# Fitting an antibody to an acidic site on a DUF2283 protein

A surface crowded with carboxylates is awkward to bind. Its charged groups are comfortable in water, so a partner that covers them must supply replacement interactions while also fitting the nonpolar side chains between them. Such is this site on a bacterial DUF2283 domain-containing protein, and the binder is an antibody Fv.

Target sequence: MNEITLTIHADEGHGWLYITNEQMVEYGLSKDDFSKFSYYDDEGVYAEEDVDASKVIDAVTNKGISIAFEEIAVEGLSPIRELKRTGS

Starting design: VH: QVQLVQSGAEVRKPGASVTVSCKTSGYTFTSHSIVWVRQAPGQGLEWMGVIKRFSSIKYFAQKFKGRVTLTRDTSTSTVFMELSSLRSDDTAIYYCARTEFVIVGDYIHHLIDFWGQGTLVTVSS VL: DIVMTQSPLSLPVTPGEAASISCRSSQSILSDDGVNVLDWYLQKPGQSPQLLIYLAANRFTGVPHRFSGSGSGTEFTLKISRVEAEDVGVYYCMQGLGKHTFGQGTKVEIK

Predicted starting complex, target first:
């Protein structure tokens, strides 16, 4: 069974699941699939935990690939919140 | 109907550990996070921590870091809270509660919509 | 941590009177998205807490319209337009912008 590792980024209020541009192409996603609650940088999308993360999880698992999660948390507010939003 | 049913009262000596269980029903267990809140006798509410719904992410109030362990068993729809190195000032009613999210404008807010009945933990020598 | 301070701590009322409870935060709890991250809970005698108001002014499902919330930044108010016997209990504000913290509670009782 194939498995990939995806990173969950979190702060004290929220979490985001990171998917790279290359992974989005592989799993049939684009930046346009994500709501205004997610963020992006030059390399990928931080998919918001409540609204958008399931889109990533479903896209990966629908191809028969399991996901291992790696977690990175910061205290206070994450710098992710200062990035550009998707869906706008 | 959503229910959170907690395990019964516990008595412990200082230095011991205690585990409180929180069995959920009436909703899909993995669709919501569980928070823990305690209330010392005659005192107010104190937020302890949360275990997130689909990840291993757990957040704790600074005061409880290192002493609280949150786990879950999806097969029984149950969350467990273990508090270690107990002190007499840990005597309290411990509540589990479910979070829900709502969207207001551009903000996602997590609110606490259903609460367990509470579990009294008494720490005395 | 953000400290939440309620006043009064005890509020005896006559049934049918209005009641007003204040909650002040040690720093602004207005998010960058313009949302006041302040919830109100009621704990009736012998019961678990229940949600009344979320994000300063929104009534939770099933909460009677006699309950209303207002305020912004550091100052928040819960009002009960006409107190009923079933409204007795301890009212807590909670901020969720930073590490979650409750106010110390306001005990509302019938005199």
């Amino acid at each position: 069974m194939n498995e990939i590792t995806l990173t969950i980024h979190a702060d004290e209020g929220h979490g985001w699941l990171y998917i790279t541009n290359e992974q989005m192409v592989e799993y049939g996603l684009s930046k346009d699939d994500f709501s205004k609650f997610s963020y992006y940088d030059d390399e990928g999308v931080y998919a918001e935990e409540d609204v958008d993360a399931s889109k990533v999880i479903d896209a990966v698992t629908n191809k028969g690939i399991s996901i291992a999660f790696e977690e990175i948390a910061v205290e206070g507010l994450s710098p992710i919140r200062e990035l550009k939003r998707t869906g706008s | 109907q959503v229910q959170l049913v907690q395990s019964g009262a516990e008595v412990r000596k200082p230095g011991a550990s205690v585990t409180v269980s929180c069995k959920t029903s009436g909703y899909t267990f993995t669709s919501h996070s569980i928070v823990w809140v305690r209330q010392a006798p005659g005192q107010g509410l104190e937020w302890m921590g949360v275990i997130k719904r689909f990840s291993s992410i757990k957040y704790f109030a600074q005061k409880f870091k290192g002493r609280v362990t949150l786990t879950r068993d999806t097969s029984t729809s149950t969350v467990f809270m273990e508090l270690s190195s107990l002190r007499s000032d840990d005597t309290a009613i411990y509540y589990c509660a479910r979070t829900e999210f709502v969207i207001v404008g551009d903000y996602i807010h997590h609110l606490i919509d259903f609460w367990g009945q509470g579990t009294l933990v008494t720490v005395s020598s | 941590d953000i400290v939440m301070t309620q006043s009064p701590l005890s509020l005896p009322v006559t049934p049918g009177e209005a009641a007003s409870i204040s909650c002040r935060s040690s720093q602004s709890i207005l998010s960058d998205d313009g949302v006041n991250v302040l919830d109100w809970y009621l704990q009736k005698p012998g019961q678990s807490p229940q949600l009344l108001i979320y994000l300063a002014a929104n009534r939770f499902t099933g909460v009677p319209h006699r309950f209303s919330g207002s305020g912004s930044g550091t100052e928040f108010t819960l009002k009960i337009s006409r107190v009923e016997a079933e409204d007795v209990g301890v009212y807590y504000c909670m901020q969720g912008l930073g590490k979650h913290t409750f106010g110390q509670g306001t005990k509302v009782e019938i005199k």

Nothing here is measured: every structure and outcome is a computed prediction. The prefixes H: and L: mark the binder's heavy and light chains, numbered sequentially rather than by an antibody scheme. Unprefixed residues belong to the target.

At the start, CDR-H2 lies against Glu49 and the strand residues Ile8, Ala10 and Glu71, while CDR-H3 covers His14, Lys36, Phe37 and Asp50. Each variant is built on, and compared with, the best design so far, called the working design.

## H:Lys52→Arg and L:Leu97→Tyr

Predicted binding improves after these changes, and both enter the working design. In CDR-H2, H:Lys52 forms a salt bridge with Glu49. Arginine keeps it, packs against His14 and hydrogen-bonds to the backbone of Asp11 and His14, as its broad guanidinium group can serve several acceptors at once. Neither residue at L:97, in CDR-L3, touches the target steadily, so arginine is the likelier contributor.

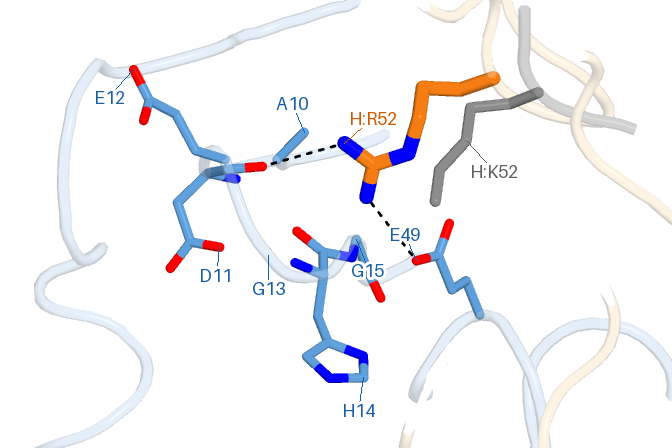
H:Lys52→Arg beside Asp11, His14 and Glu49, with the old side chain gray, the new one orange and target residues blue. In every panel, a dashed line is a polar contact in that particular model; the description keeps to bonds found in a majority of the models.

## H:Tyr59→Gly and H:Tyr107→Val

This pair is expected to lower affinity and is set aside. H:Tyr59, in CDR-H2, rests on Asp11 and Glu12 and hydrogen-bonds to the backbone of Asp11 and Val74. Glycine does none of this, and the H:Arg52 salt bridge also disappears. Either residue at H:107, in CDR-H3, only grazes Phe37, which points toward H:59 as the cause.

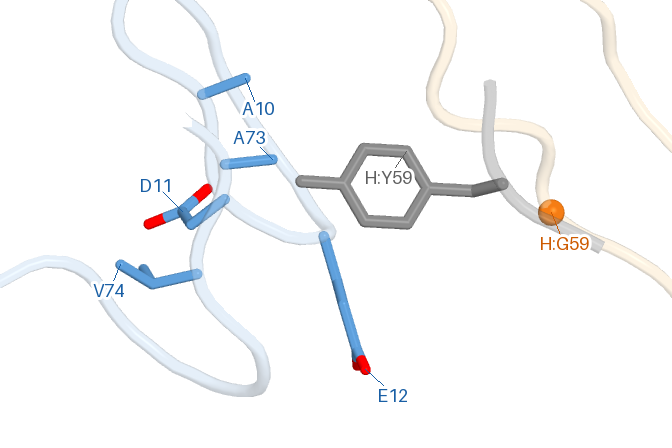
H:Tyr59→Gly near Asp11, Glu12 and Val74.

## H:Phe54→Leu and H:Ser55→Ala

This variant's affinity is estimated to be close to that of the working design, which stays in place. At the tip of CDR-H2, H:Phe54 packs against Ile8 and Phe69, whereas leucine meets Ile8 and Glu49. Alanine keeps serine's contact with Glu71 and adds Ile8 and Phe69. Together they appear to cover the same nonpolar patch.

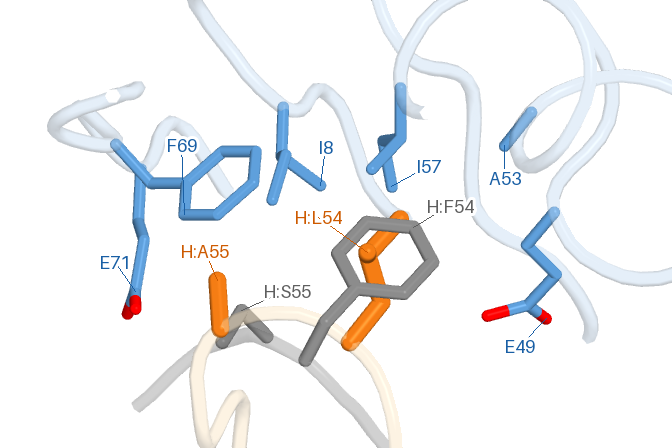
H:Phe54→Leu and H:Ser55→Ala among Ile8, Glu49, Phe69 and Glu71.

## H:Phe54→Val and H:Ile103→Val

The binder bearing these changes is predicted to engage the target less tightly and is dropped. H:Val54 retains Phe69 but loses Ile8, and H:Ser56 loses its backbone hydrogen bond to Glu71. In CDR-H3, H:103 still contacts Phe37. Both side chains shrink, plausibly burying less nonpolar surface.

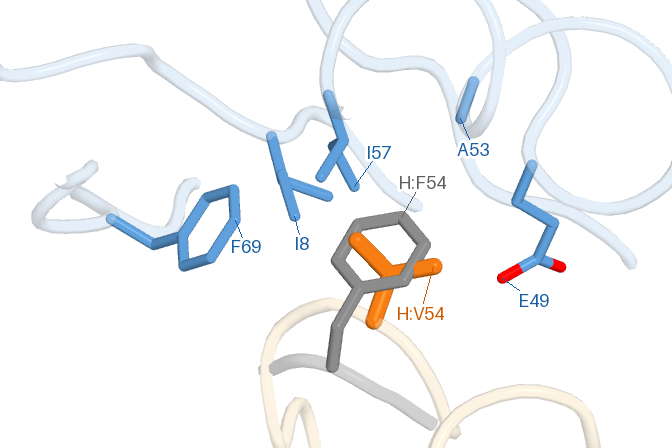
H:Phe54→Val near Ile8 and Phe69.

## H:Arg52→Ser and H:Tyr107→Val

Modelled binding weakens after these changes, so neither is kept. Serine is too short to replace any of arginine's contacts with Asp11, His14 or Glu49, and the neighboring salt bridge from H:Arg53 to Asp50 goes too. H:107 again just brushes Phe37, so the missing arginine probably matters more.

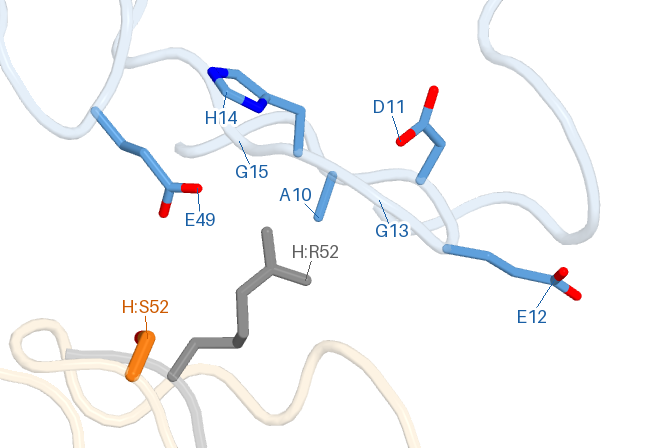
H:Arg52→Ser facing Asp11, His14 and Glu49.

## H:Arg53→Lys and H:Gly105→Asp

These changes are expected to raise affinity, and both join the working design. In CDR-H2, lysine preserves arginine's salt bridge with Asp50 and packs against Glu49, giving up packing on Asp50 and a hydrogen bond to the Glu49 backbone. In CDR-H3, glycine skims Lys36 and Phe37, while aspartate has no steady contact. H:Phe54 also leaves Ile8. These contacts do not explain the gain.

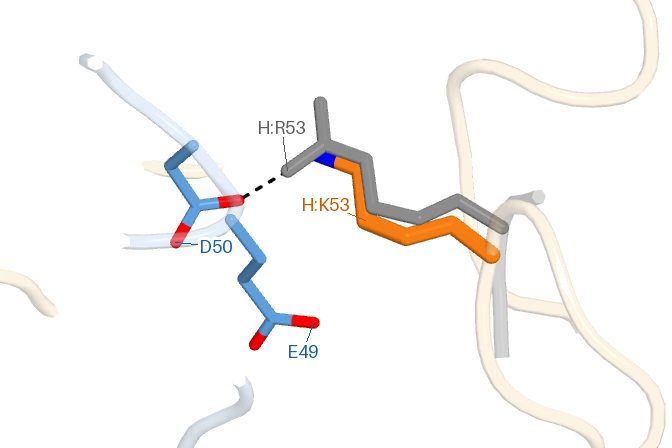
H:Arg53→Lys beside Glu49 and Asp50.

## H:Ile57→Val and L:Asp32→Lys

Estimated affinity falls below that of the working design, which is retained. H:Ile57, in CDR-H2, spans Ala10, Glu71 and Ala73; valine, one carbon smaller, reaches only Glu71. In CDR-L1, lysine replaces an aspartate with no steady contact and scarcely reaches Glu82. Thinner packing over the alanines is a reasonable explanation.

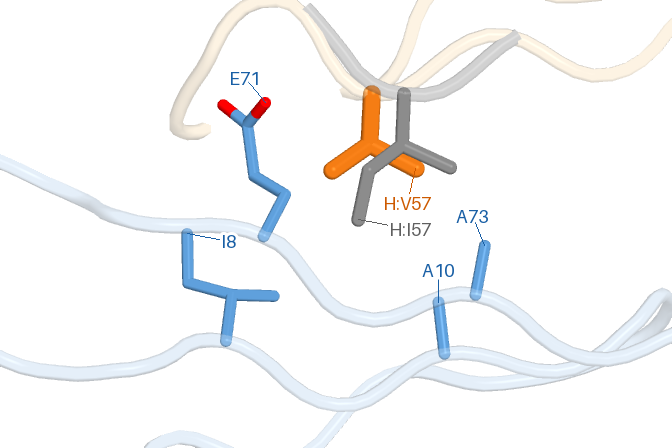
H:Ile57→Val over Ala10, Glu71 and Ala73.

## H:Phe54→Thr and H:Ile103→Gln

This binder is predicted to hold the target far less tightly and is discarded. H:Phe54 now packs against the target's helical Ile57, whereas threonine only grazes Ile8 and Glu49. Glutamine still lies on Phe37, but brings an amide to an aromatic surface. Making both hydrophobic contacts polar probably accounts for the loss.

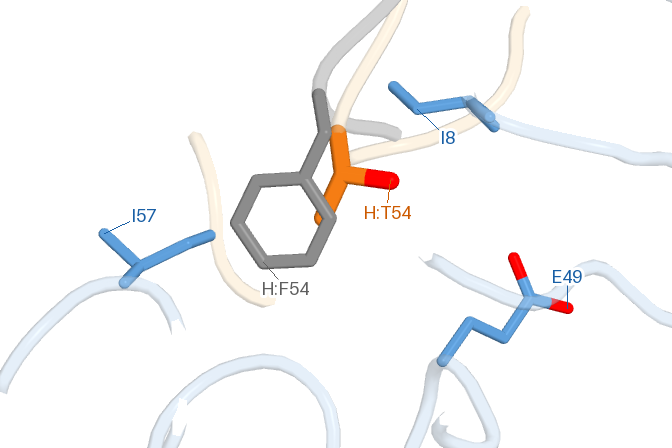
H:Phe54→Thr near the target's Ile8, Glu49 and Ile57.

## H:Ser56→Asp and H:Phe101→Ile

Computed binding declines after these changes, and they are not adopted. In CDR-H2, aspartate keeps serine's backbone hydrogen bond to Glu71 but puts two negative charges close together, a likely penalty. In CDR-H3, isoleucine packs against Asp50 as phenylalanine does, though without the ring's broad face.

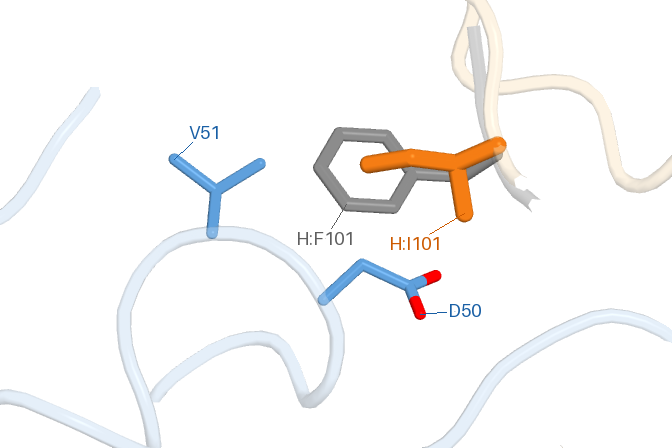
H:Phe101→Ile beside Asp50 and Val51.

## H:Arg52→Tyr and H:Phe101→Trp

This combination is expected to lower affinity sharply and is left behind. Tyrosine packs against Ala10 and His14 and retains the hydrogen bond to Asp11, but loses the one to His14 and the Glu49 salt bridge. Tryptophan adds Val51 to the Asp50 contact. Extra packing apparently cannot replace a well-placed charge, although tryptophan's bulk may carry its own cost.

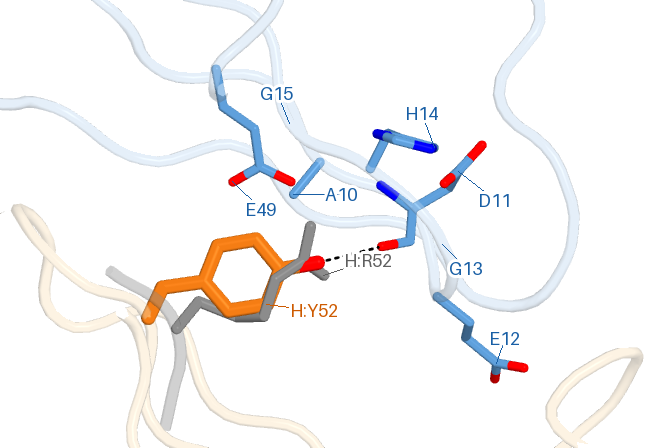
H:Arg52→Tyr near Ala10, Asp11, His14 and Glu49.

## H:Arg52→Tyr and H:Ile108→Ser

Affinity is estimated to be far below that of the working design, which stands. No reliable pose emerges, so the new contacts are unknown. Ordinarily H:Ile108, in CDR-H3, nestles among His14, Phe37, Glu48 and Asp50, with a backbone hydrogen bond to His14. Losing this side chain along with the arginine plausibly undermines both loops.

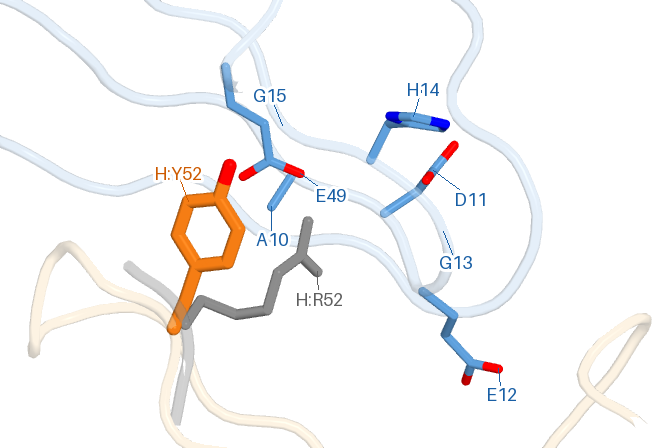
H:Arg52→Tyr near Asp11, His14 and Glu49, with the variant laid onto the earlier design's pose.

## H:Asp106→Val and H:Ile108→His

The binder with these changes is modelled as engaging far less tightly and goes no further. In CDR-H3, valine forfeits aspartate's salt bridge with Lys36 and contacts Arg85 instead. Histidine packs against and hydrogen-bonds to His14, but abandons Phe37, Glu48 and Asp50. Either loss could be responsible.

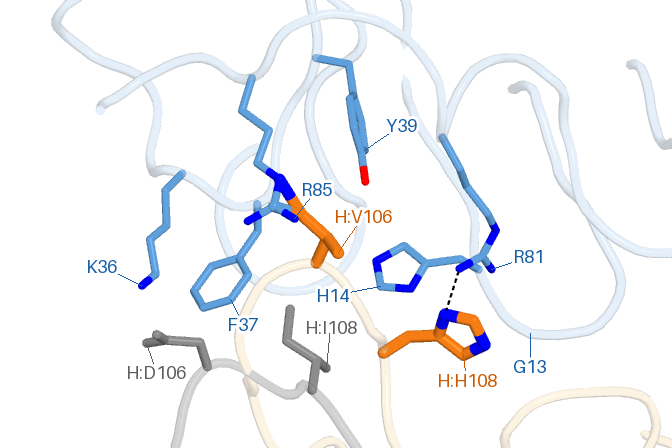
H:Ile108→His and H:Asp106→Val near His14, Lys36, Phe37 and Arg85.

## H:Ser56→Tyr and H:Phe101→Ile

Predicted binding drops steeply after these changes, leaving the working design as it is. Tyrosine loses the backbone hydrogen bond and hardly meets Glu71, while isoleucine again contacts Asp50. The earlier H:Ser56→Asp variant shares H:Ile101 and suffers less, suggesting that a bulky ring suits H:56 even less than a repelling charge.

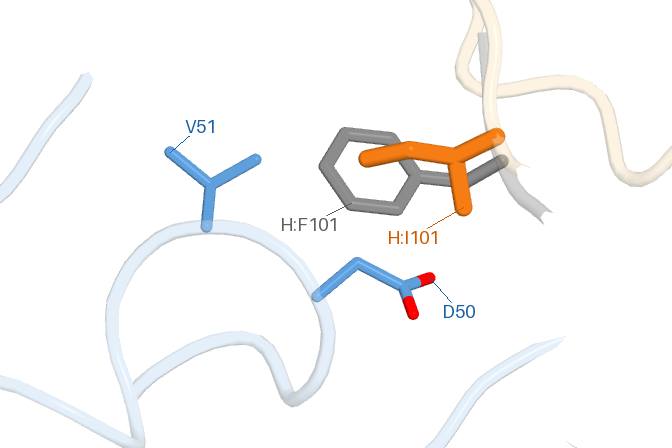
H:Phe101→Ile next to Asp50 and Val51.

## H:Ile57→Phe and H:Phe101→Trp

These changes are expected to reduce affinity greatly and are not carried forward. Phenylalanine keeps only Ala73 of isoleucine's three partners, and tryptophan again touches Asp50 and Val51. Since valine also loses contacts at H:57, shape seems more important there than size alone.

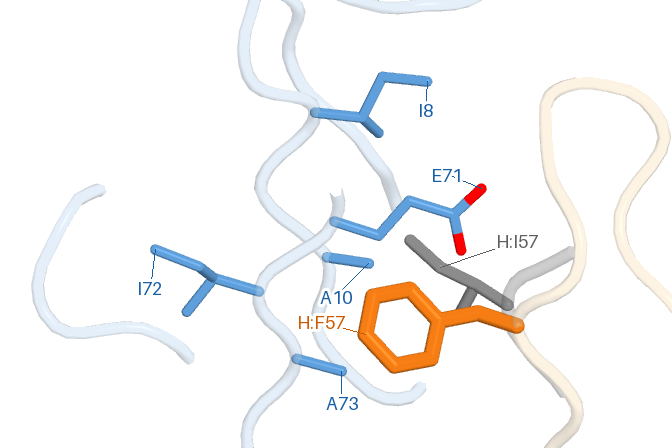
H:Ile57→Phe near Ala10, Glu71 and Ala73.

## H:Tyr59→Val and H:Ile108→Trp

This variant's estimated affinity is much lower than the working design's, and it is dropped. With no trustworthy pose, explanations are conjecture. Valine lacks the reach and hydroxyl of tyrosine, which now hydrogen-bonds to the backbone of Ala10, Asp11 and Val74. Tryptophan may overfill the space between His14 and Phe37.

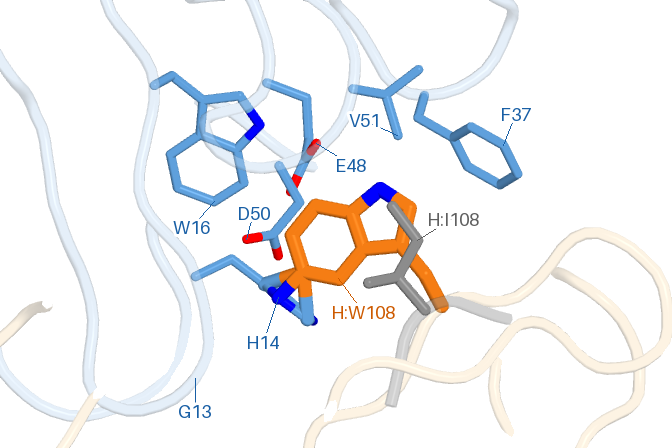
H:Ile108→Trp among His14, Phe37, Glu48 and Asp50.

## H:Arg52→Leu and H:Ile108→Val

The binder carrying this pair is predicted to grip far less tightly and is set aside. Leucine merely brushes Ala10 and replaces none of arginine's polar bonds. Valine keeps His14, Phe37 and Asp50, but loses Glu48 and the backbone hydrogen bond. The more drastic change at H:52 probably dominates.

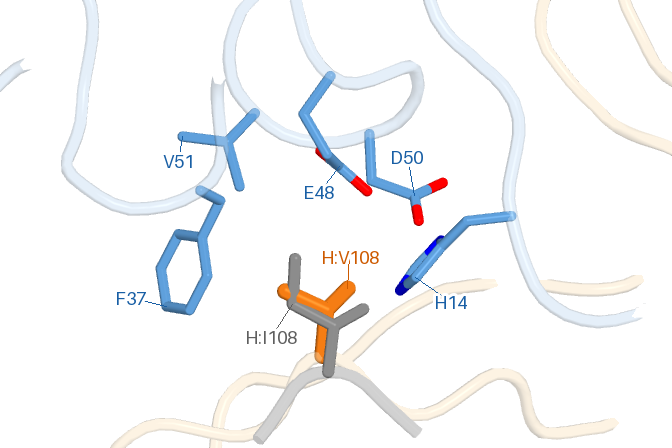
H:Ile108→Val among His14, Phe37, Glu48 and Asp50.

## The final design

The best design overall carries H:Lys52→Arg, H:Arg53→Lys, H:Gly105→Asp and L:Leu97→Tyr. It is predicted to bind far better than the starting design, with a confidently modelled interface.

Final design: VH: QVQLVQSGAEVRKPGASVTVSCKTSGYTFTSHSIVWVRQAPGQGLEWMGVIRKFSSIKYFAQKFKGRVTLTRDTSTSTVFMELSSLRSDDTAIYYCARTEFVIVDDYIHHLIDFWGQGTLVTVSS VL: DIVMTQSPLSLPVTPGEAASISCRSSQSILSDDGVNVLDWYLQKPGQSPQLLIYLAANRFTGVPHRFSGSGSGTEFTLKISRVEAEDVGVYYCMQGYGKHTFGQGTKVEIK

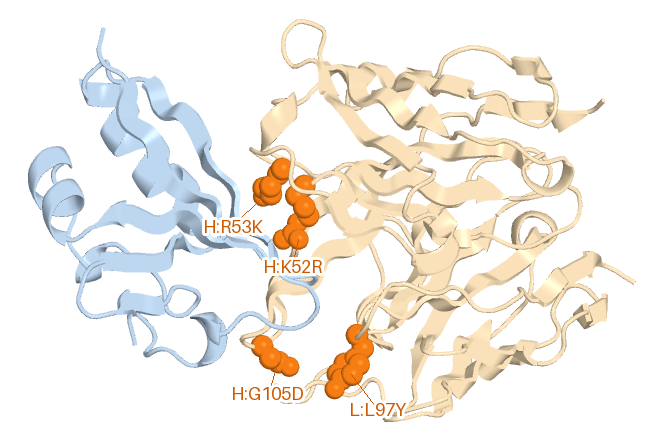
The final complex, with the target pale blue, the binder pale orange and side chains that differ from the start as orange spheres.

## What this target wants from a binder

Because the changes come in pairs, preferences at single positions remain inferences. The predictions favor charges matched to specific partners: arginine at H:52 for Glu49 and the backbone of Asp11 and His14, lysine at H:53 for Asp50, and aspartate at H:106 for Lys36. H:Tyr59 and H:His110 supply further hydrogen bonds, while L:Lys99 and the framework residue H:Lys65 form salt bridges with Glu75.

Between these polar anchors, they favor closely fitted hydrophobic residues: isoleucine at H:57, H:103 and H:108, phenylalanine at H:101, and at H:54 either phenylalanine or leucine accompanied by H:Ala55. H:56 appears best left small and neutral. They argue against removing the charge at H:52 or the tyrosine at H:59, placing an acid beside Glu71, shrinking the hydrophobic contacts or making them polar, and introducing larger rings at H:56, H:57, H:101 or H:108.